Scientist: The surface this binder covers is a patch of helices and neighboring loops on RsmD, a 16S rRNA (guanine(966)-N(2))-methyltransferase from Clostridia.

The target sequence is: MRIIGGKHKGRKLRSFDGTDVRPTSDRAREALFNIFQTKIFGCDFYDGFCGSGAVGIEALSRGANVVMTDISPLSVKLTNENLAMIAEKAEVAESDCLKYLSNTKKRFDIIFLDPPYATDLGKKALAVVSCRGLLKEGGFAIFESDKEYVEAFDEIAFIRSRKYGKAIFNIYGKK

The starting 74-residue minibinder is: MNIKIIAKKSGKLSVFFVKDKDGFYEPFVFDRDFKSKKEILDVLIENAEDEDVKKQLEELKKLENWEDYIIEIN

Backbone model:
């Protein structure tokens, strides 16, 4: 797995040795960052289910201010190892995404949500993002799923879905 | 009593933030409507995974004025 763009382009990152976390393909990760390429430098970016840190570290390499959370201590350890390999620091916390979103005082330009498939965590996280007004003006919440997810929320609105292989990015914007 | 329950709708989803004794909000999100504050409190107690939050909700239920601690926001 390699960093695709920014300061650390081409650097290798470690991934899980097991099969309990699906890797986002390089093509899918590249496509994700094309969605917001004009907003990424200097933005506030949240990666709520960070896993190995692949997405959050890509954002960091492209000049974002990144917060990464995962409920798994193994994920937090791997993410910190990957940050150390590229000589970078970022906020990485062992936390439930819904609890983090419910208590943070931060607002974000981009919120990325890649929960385990077959859970309702993505829709719940979008509901919290809406209820707490966590997107800055012009901000996006992106929910990666295996099926298109379209739902009405009070403070964020569905814009479109984009499919790259098996990954679907459901894009919501601040109303 | 330090507990506070913020109840809010977002589309079809009912969202609750329960402020615990330490000032942290425990989130609850349900894909359903609720008909009363009593139903809200009973369902929150049933679904609380944090023992301190659950105990605080149970103590809230014993108060004569418990409904005042549930704040519904549009």
């Amino acid at each position: 797995m390699r960093i695709i763009g920014g300061k650390h382009k081409g650097r290798k990152l470690r991934s899980f040795d097991g099969t309990d976390v699906r890797p986002t393909s390089d093509r899918a990760r590249e496509a994700l960052f094309n969605i917001f390429q004009t907003k990424i430098f200097g933005c506030d970016f949240y990666d709520g289910f960070c896993g190995s840190g692949a997405v959050g570290i890509e954002a960091l390499s492209r000049g974002a201010n990144v917060v990464m959370t995962d409920i798994s201590p193994l994920s937090v350890k791997l993410t910190n190892e990957n940050l150390a390999m590229i000589a970078e620091k970022a906020e990485v916390a062992e936390s439930d995404c819904l609890k983090y979103l419910s208590n943070t005082k931060k607002r974000f330009d981009i919120i990325f949500l890649d929960p385990p498939y077959a859970t309702d965590l993505g829709k719940k996280a979008l509901a919290v993002v809406s209820c707490r007004g966590l997107l800055k003006e012009g901000g996006f919440a992106i929910f990666e799923s295996d099926k298109e997810y379209v739902e009405a929320f009070d403070e964020i609105a569905f814009i479109r879905s984009r499919k790259y292989g098996k990954a679907i990015f459901n894009i919501y914007g601040k109303k | 009593m330090n507990i506070k329950i913020i109840a809010k709708k977002s589309g079809k989803l009912s969202v609750f933030f329960v402020k615990d004794k330490d000032g942290f909000y425990e989130p609850f999100v349900f894909d359903r409507d609720f008909k009363s504050k009593k139903e809200i409190l009973d369902v929150l107690i049933e679904n609380a995974e944090d023992e301190d939050v659950k105990k605080q909700l149970e103590e809230l239920k014993k108060l004569e004025n418990w409904e005042d601690y549930i704040i519904e926001i549009n």

How do they meet?

Colleague: Mainly through the binder's first three strands. Every structure and outcome here is predicted, and none is measured. Each design is built on the running best and compared with it, beginning with the starting sequence.

Scientist: In strand 1, binder S10 hydrogen-bonds to target S130 and the D154 backbone. In strand 2, F17 rests against target S102, V128, C131 and R132. Is binding enhanced by S10->W/F17->T?

Colleague: No, predicted binding is greatly diminished, and no reliable pose emerges. Tryptophan may crowd its site while threonine gives up a broad aromatic contact, but their effects can't be separated.

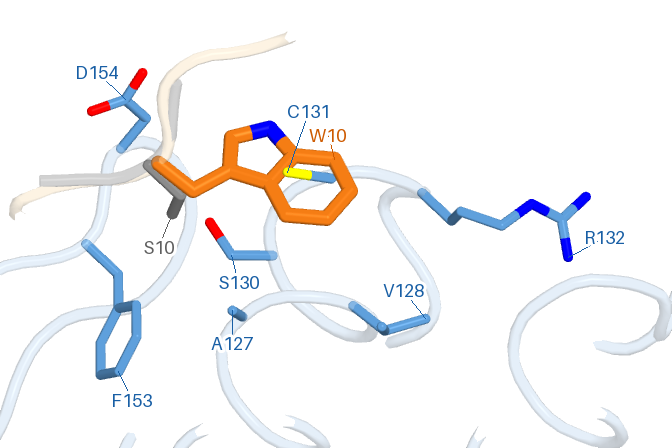
S10->W laid onto the earlier pose, with the old side chain gray, the new one orange, and target residues, including S130, C131 and D154, blue. Here and below, any dashes link polar atoms that lie close in one sampled model; the text counts only contacts that most of the models share.

Scientist: Binder I73, in strand 4, has no lasting target contact. How does I73->L change affinity?

Colleague: It probably leaves it unchanged, so I73 stays. Leucine also sits off the interface, which may explain the indifference, although binder F24 gains contact with target N103.

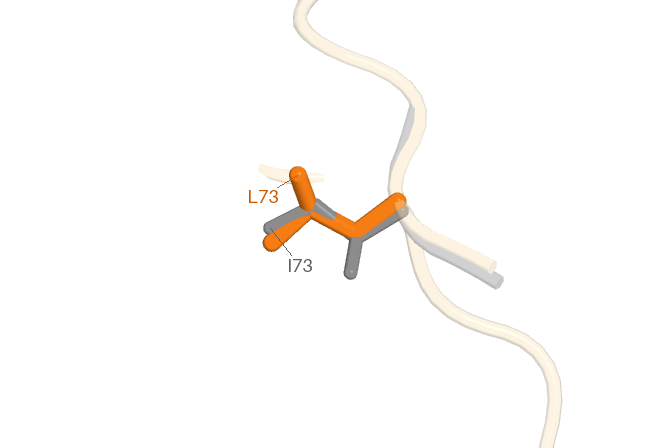
I73->L, with no target residue close enough to draw.

Scientist: Along strand 3, binder E26 forms a salt bridge with target K99, P27 nestles against L98, K99 and S102, and V29 touches K124. Would E26->D/P27->E/V29->E make the binder better?

Colleague: Probably not; it looks far worse and has no convincing placement. Despite the target's lysines, carboxylates may be poor substitutes for nonpolar packing here.

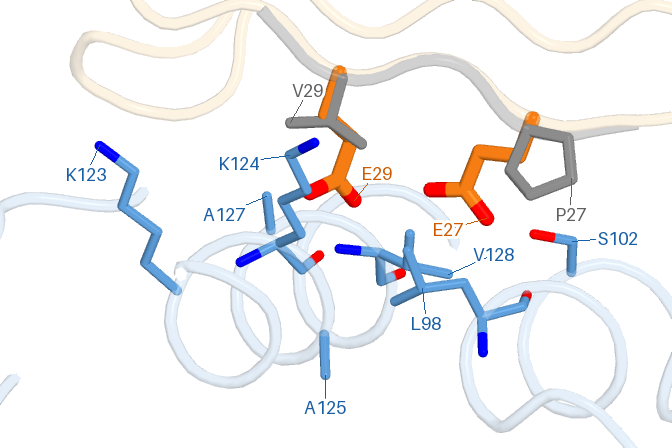
P27->E/V29->E laid onto the earlier pose, near target L98, S102 and K124.

Scientist: Binder K9 grazes target C131 and D154, S10 bonds to S130 and D154, and V15, in strand 2, leans on C131. Is K9->F/S10->M/V15->F bad news for binding?

Colleague: Yes, predicted binding suffers badly, leaving the bound arrangement uncertain. Added bulk around target C131 could hold the strands away, though no single change can be blamed.

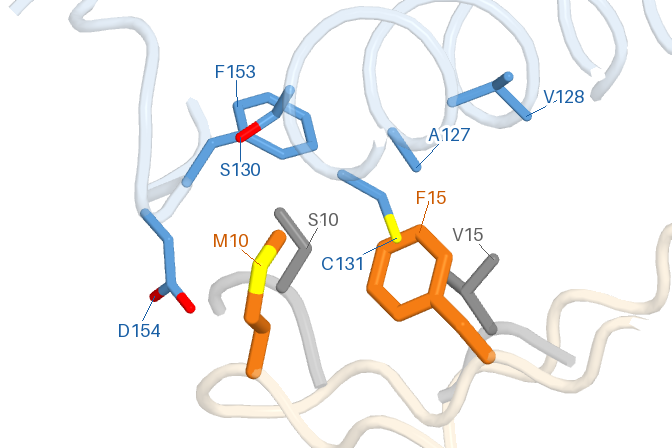
S10->M/V15->F near target A127, C131 and F153.

Scientist: Does S10->Y alone, replacing that serine bonded to target S130 and D154, make the association less stable?

Colleague: Yes, the modelled association is much less stable. Tyrosine contacts target A127, C131, F153 and D154 and hydrogen-bonds to the C131 backbone. Binder K8 loses its own bond to that backbone and gains a salt bridge to D154, while binder G11 loses its backbone bond to D154. The ring seems to make its contacts at its neighbors' expense.

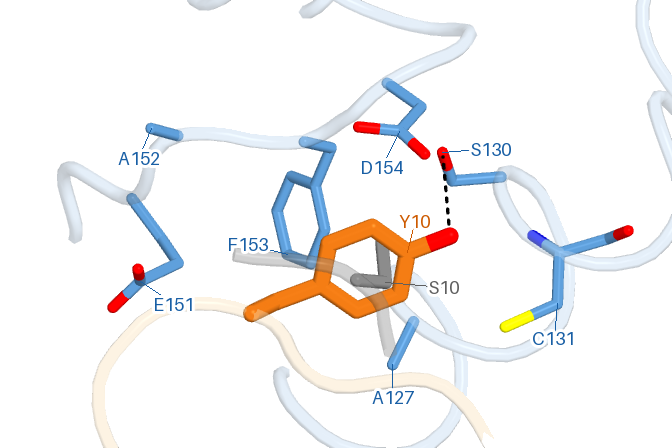
S10->Y among target A127, C131, F153 and D154.

Scientist: Binder K12, in a loop, brushes target E151 and A152. P27 sits against target L98, K99 and S102, and V29 against K124. Is K12->R/P27->M/V29->A tolerated without loss of affinity?

Colleague: No, predicted affinity falls sharply, with no dependable pose. Losing proline's rigid ring and shortening valine may spoil the fit of strand 3.

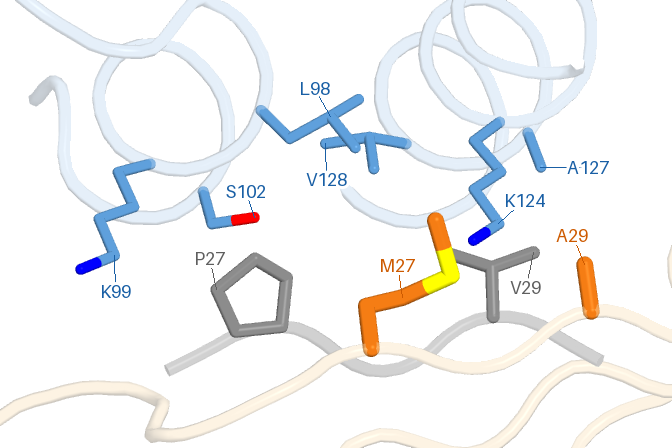
P27->M/V29->A beside target L98, K99, S102 and K124.

Scientist: Binder F17 lies against target S102, V128, C131 and R132, and the Y25 backbone, in strand 3, bonds to target N103. Is binding enhanced by F17->Y/Y25->Q?

Colleague: No, it is predicted to be greatly diminished. The binder finds no clear seat, and this pair alone can't show which change is responsible.

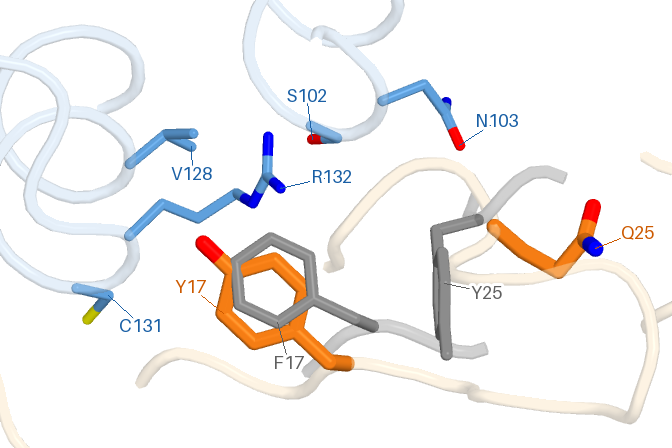
F17->Y/Y25->Q near target S102, N103, V128 and R132.

Scientist: How does F17->Y by itself, at that site between target S102, V128, C131 and R132, change affinity?

Colleague: It probably lowers it greatly, again without a trustworthy pose. Only a hydroxyl is added, which suggests a snug site lacking the room or a well-placed partner for it.

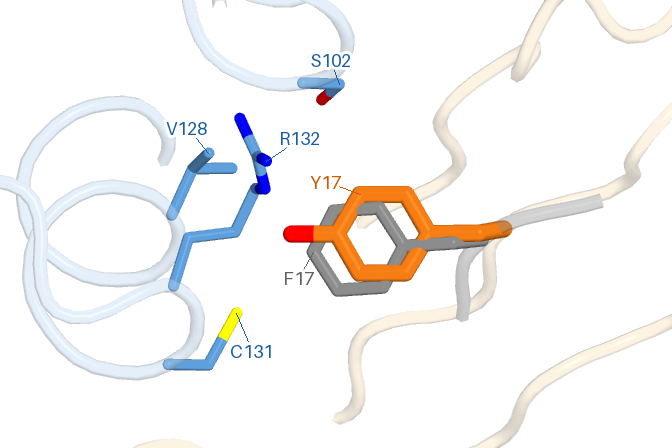
F17->Y among target S102, V128, C131 and R132.

Scientist: Binder S10 still has its bonds to target S130 and the D154 backbone. Would S10->T make the binder better?

Colleague: Probably, yes, and this becomes the running best. Threonine keeps both bonds, adds one to target E155, and fits against A127, S130, C131 and D154. Binder K8 also gains a salt bridge to E155. One methyl group apparently adds packing without crowding.

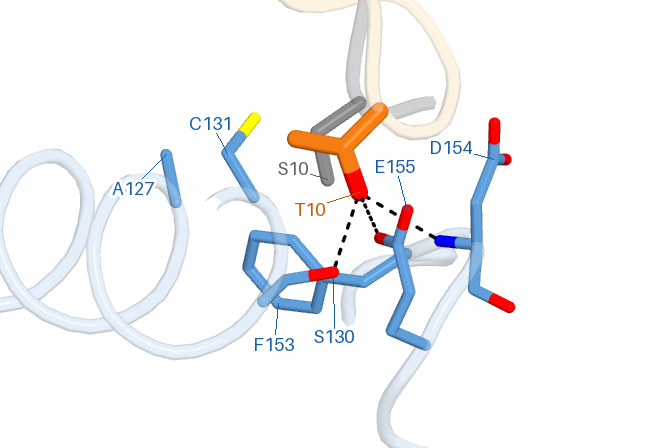
S10->T beside target A127, S130, D154 and E155.

Scientist: Binder T10 now has those bonds and that packing, E26 pairs with target K99, and loop residue K35 has no regular partner. Is T10->A/E26->S/K35->S bad news for binding?

Colleague: No, good news: predicted binding rises, and all three changes carry forward. Alanine gives up threonine's hydrogen bonds and sits against target A127 and F153, while neither serine holds a contact. The binder's K12 backbone now bonds to target E151, and L13 meets target A127. The K8 bridge to E155, the G11 bond to D154 and binder D31's packing against target K123 disappear. A smaller residue at 10 may let this edge settle more favorably, but the credit belongs to the set.

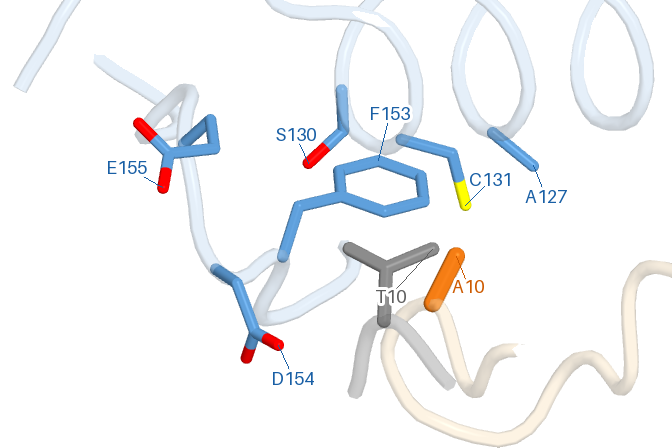
T10->A near target A127, S130 and F153.

Scientist: Binder K12 touches target E151 and bonds to it through the backbone. L13, in strand 2, contacts target K123 and A127, while G23, in strand 3, holds no contact. Does K12->R/L13->F/G23->D make the association less stable?

Colleague: No, computed stability is about the same, and the running best stands. Arginine forms a salt bridge with target E151, phenylalanine meets A127, E151 and F153, and aspartate skims N103. However, binder A10 loses target F153 and D31 loses its bridge to K123, so gains and losses may cancel.

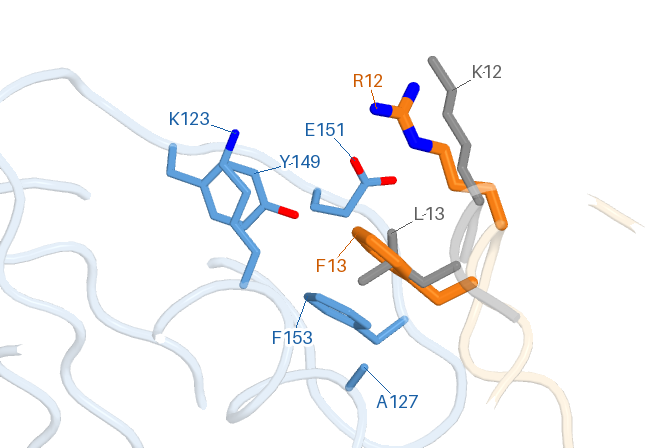
K12->R/L13->F near target K123, A127, E151 and F153.

Scientist: In strand 3, binder F24 covers target K99 and N103, and P27 meets L98, K99 and S102. Is F24->I/P27->R tolerated without loss of affinity?

Colleague: No, a large loss is predicted, and no credible complex forms. A long, positive arginine may fit poorly beside target K99, though its effect isn't isolated.

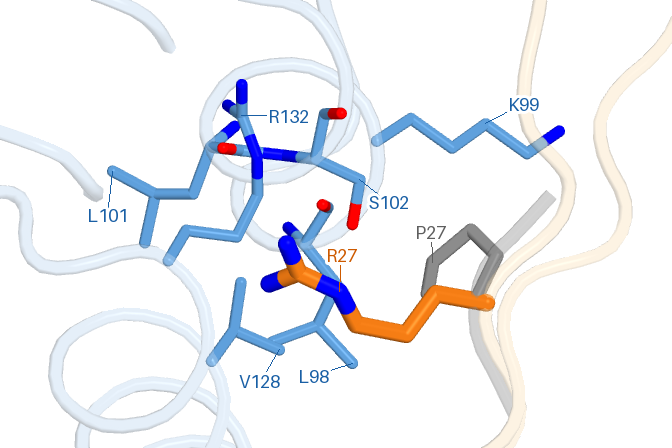
P27->R laid onto the earlier pose, near target L98, K99, S102 and R132.

Scientist: Binder F24 still rests on target K99 and N103, while loop residue W66 makes no consistent contact. Is binding enhanced by F24->T/W66->F?

Colleague: Yes, predicted binding is enhanced, and both changes join the running best. Threonine only grazes K99 and N103, and F66 stays off the interface. The contacts don't explain the gain.

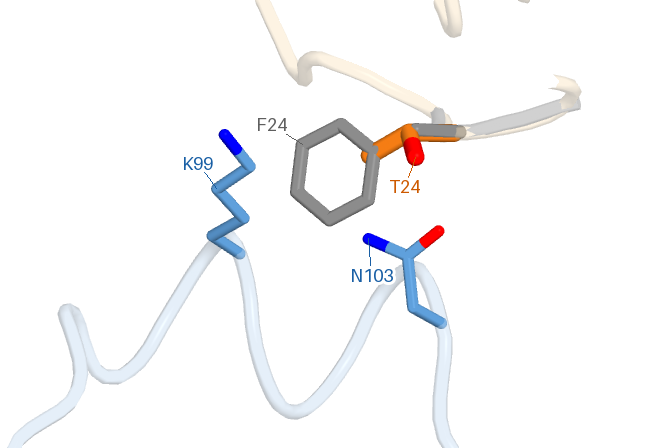
F24->T beside target K99 and N103.

Scientist: Binder V29 leans on target K124. How does V29->E change affinity?

Colleague: It probably lowers it substantially. Glutamate still lies against K124 but forms no salt bridge. It may pay the cost of shedding water near target L98, A127 and V128 with little in return.

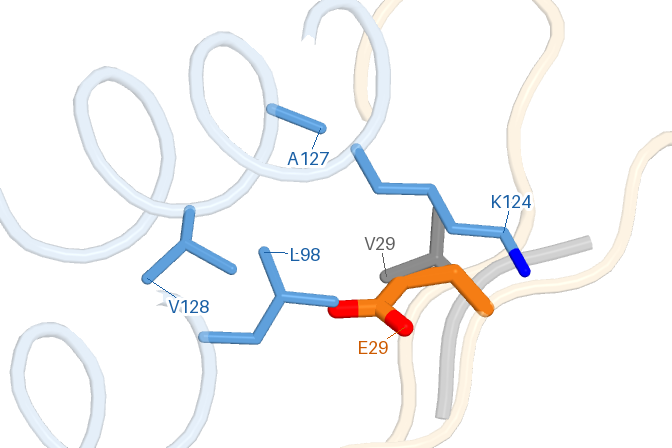
V29->E near target L98, K124, A127 and V128.

Scientist: In strand 1, binder K8 touches target C131 and bonds to its backbone, and A10 meets target A127 and F153. Would K8->W/A10->F make the binder better?

Colleague: Probably not; it looks far worse. Tryptophan touches C131 without the hydrogen bond, and phenylalanine contacts A127, C131, F153 and D154. Binder N74 gains a bond to target D154, but K12 loses its bond to E151. As with tyrosine at 10, bulk may disturb the surrounding fit, though either change could contribute.

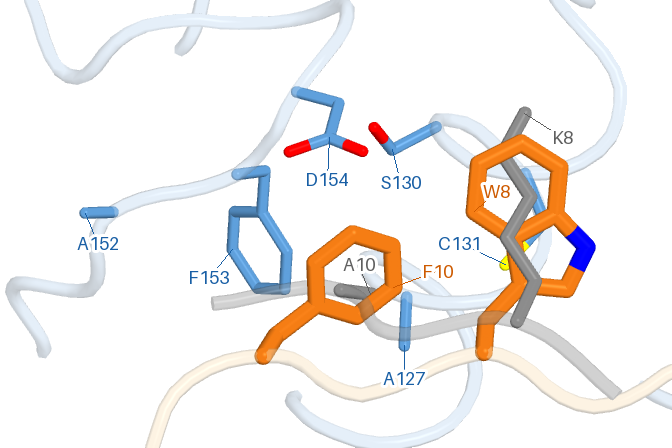
K8->W/A10->F near target A127, C131, F153 and D154.

Scientist: In the running best, the binder's terminal N74 has no stable target contact. Is N74->R bad news for binding?

Colleague: No, the prediction is neutral, so N74 stays. Binder V29 gains a backbone bond to target K124, but arginine finds no lasting partner, which may be why it matters little.

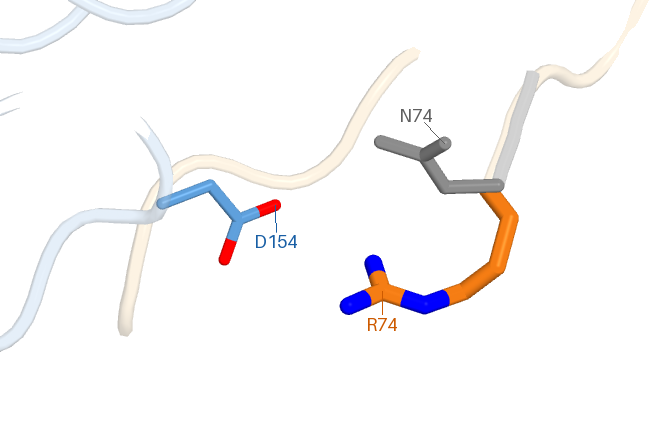
N74->R near target D154.

Scientist: The binder's K12 backbone bonds to target E151, and F17 contacts target S102, V128, C131 and R132. Y25 touches S102, with its backbone bonded to N103. Does K12->P/F17->W/Y25->H make the association less stable?

Colleague: Yes, it is expected to be much less stable. Proline, which lacks a backbone NH, merely touches E151. Tryptophan bonds to S102 and keeps the packing except against R132, while histidine holds no contact. Binder T24 gains a backbone bond to target N103, and S26 a bond to target D96, but P27 leaves K99 and S102, and D31 loses its bridge to K123. Together, the changes may shift strand 3 out of place.

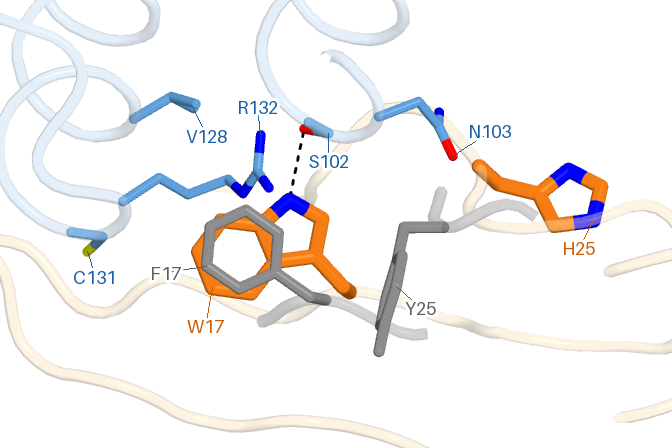
F17->W/Y25->H near target S102, N103, V128 and C131.

Scientist: Which design is best overall?

Colleague: The one carrying S10->A/F24->T/E26->S/K35->S/W66->F relative to the start. It is predicted to bind far better, with a confidently modelled interface.

Its sequence is: MNIKIIAKKAGKLSVFFVKDKDGTYSPFVFDRDFSSKKEILDVLIENAEDEDVKKQLEELKKLENFEDYIIEIN

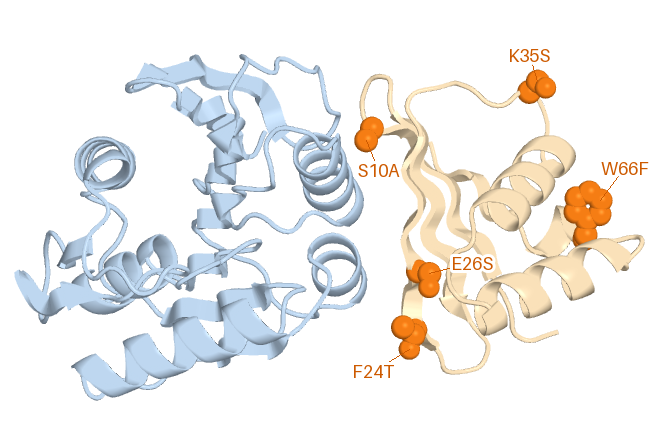
The whole final complex, with the target pale blue, the binder pale orange, and side chains that differ from the start as orange spheres.

Scientist: What does this target want from a binder?

Colleague: The predictions favor a small residue at binder position 10, against target A127 and F153, and phenylalanine at 17, against S102, V128, C131 and R132. They favor valine at 29 beside K124 and retaining proline at 27 against L98, K99 and S102, although the proline is only ever changed in combination.

In the best design, binder L13 and V15 add nonpolar packing. Hydrogen bonds run from K8 and the K12 and Y25 backbones to target C131, E151 and N103, respectively, and binder D31 pairs with target K123.

The predictions disfavor bulk at 10, even an added hydroxyl at 17, and glutamate at 29 despite the neighboring lysine. On this surface, they favor side chains that fit over larger ones that merely touch more residues.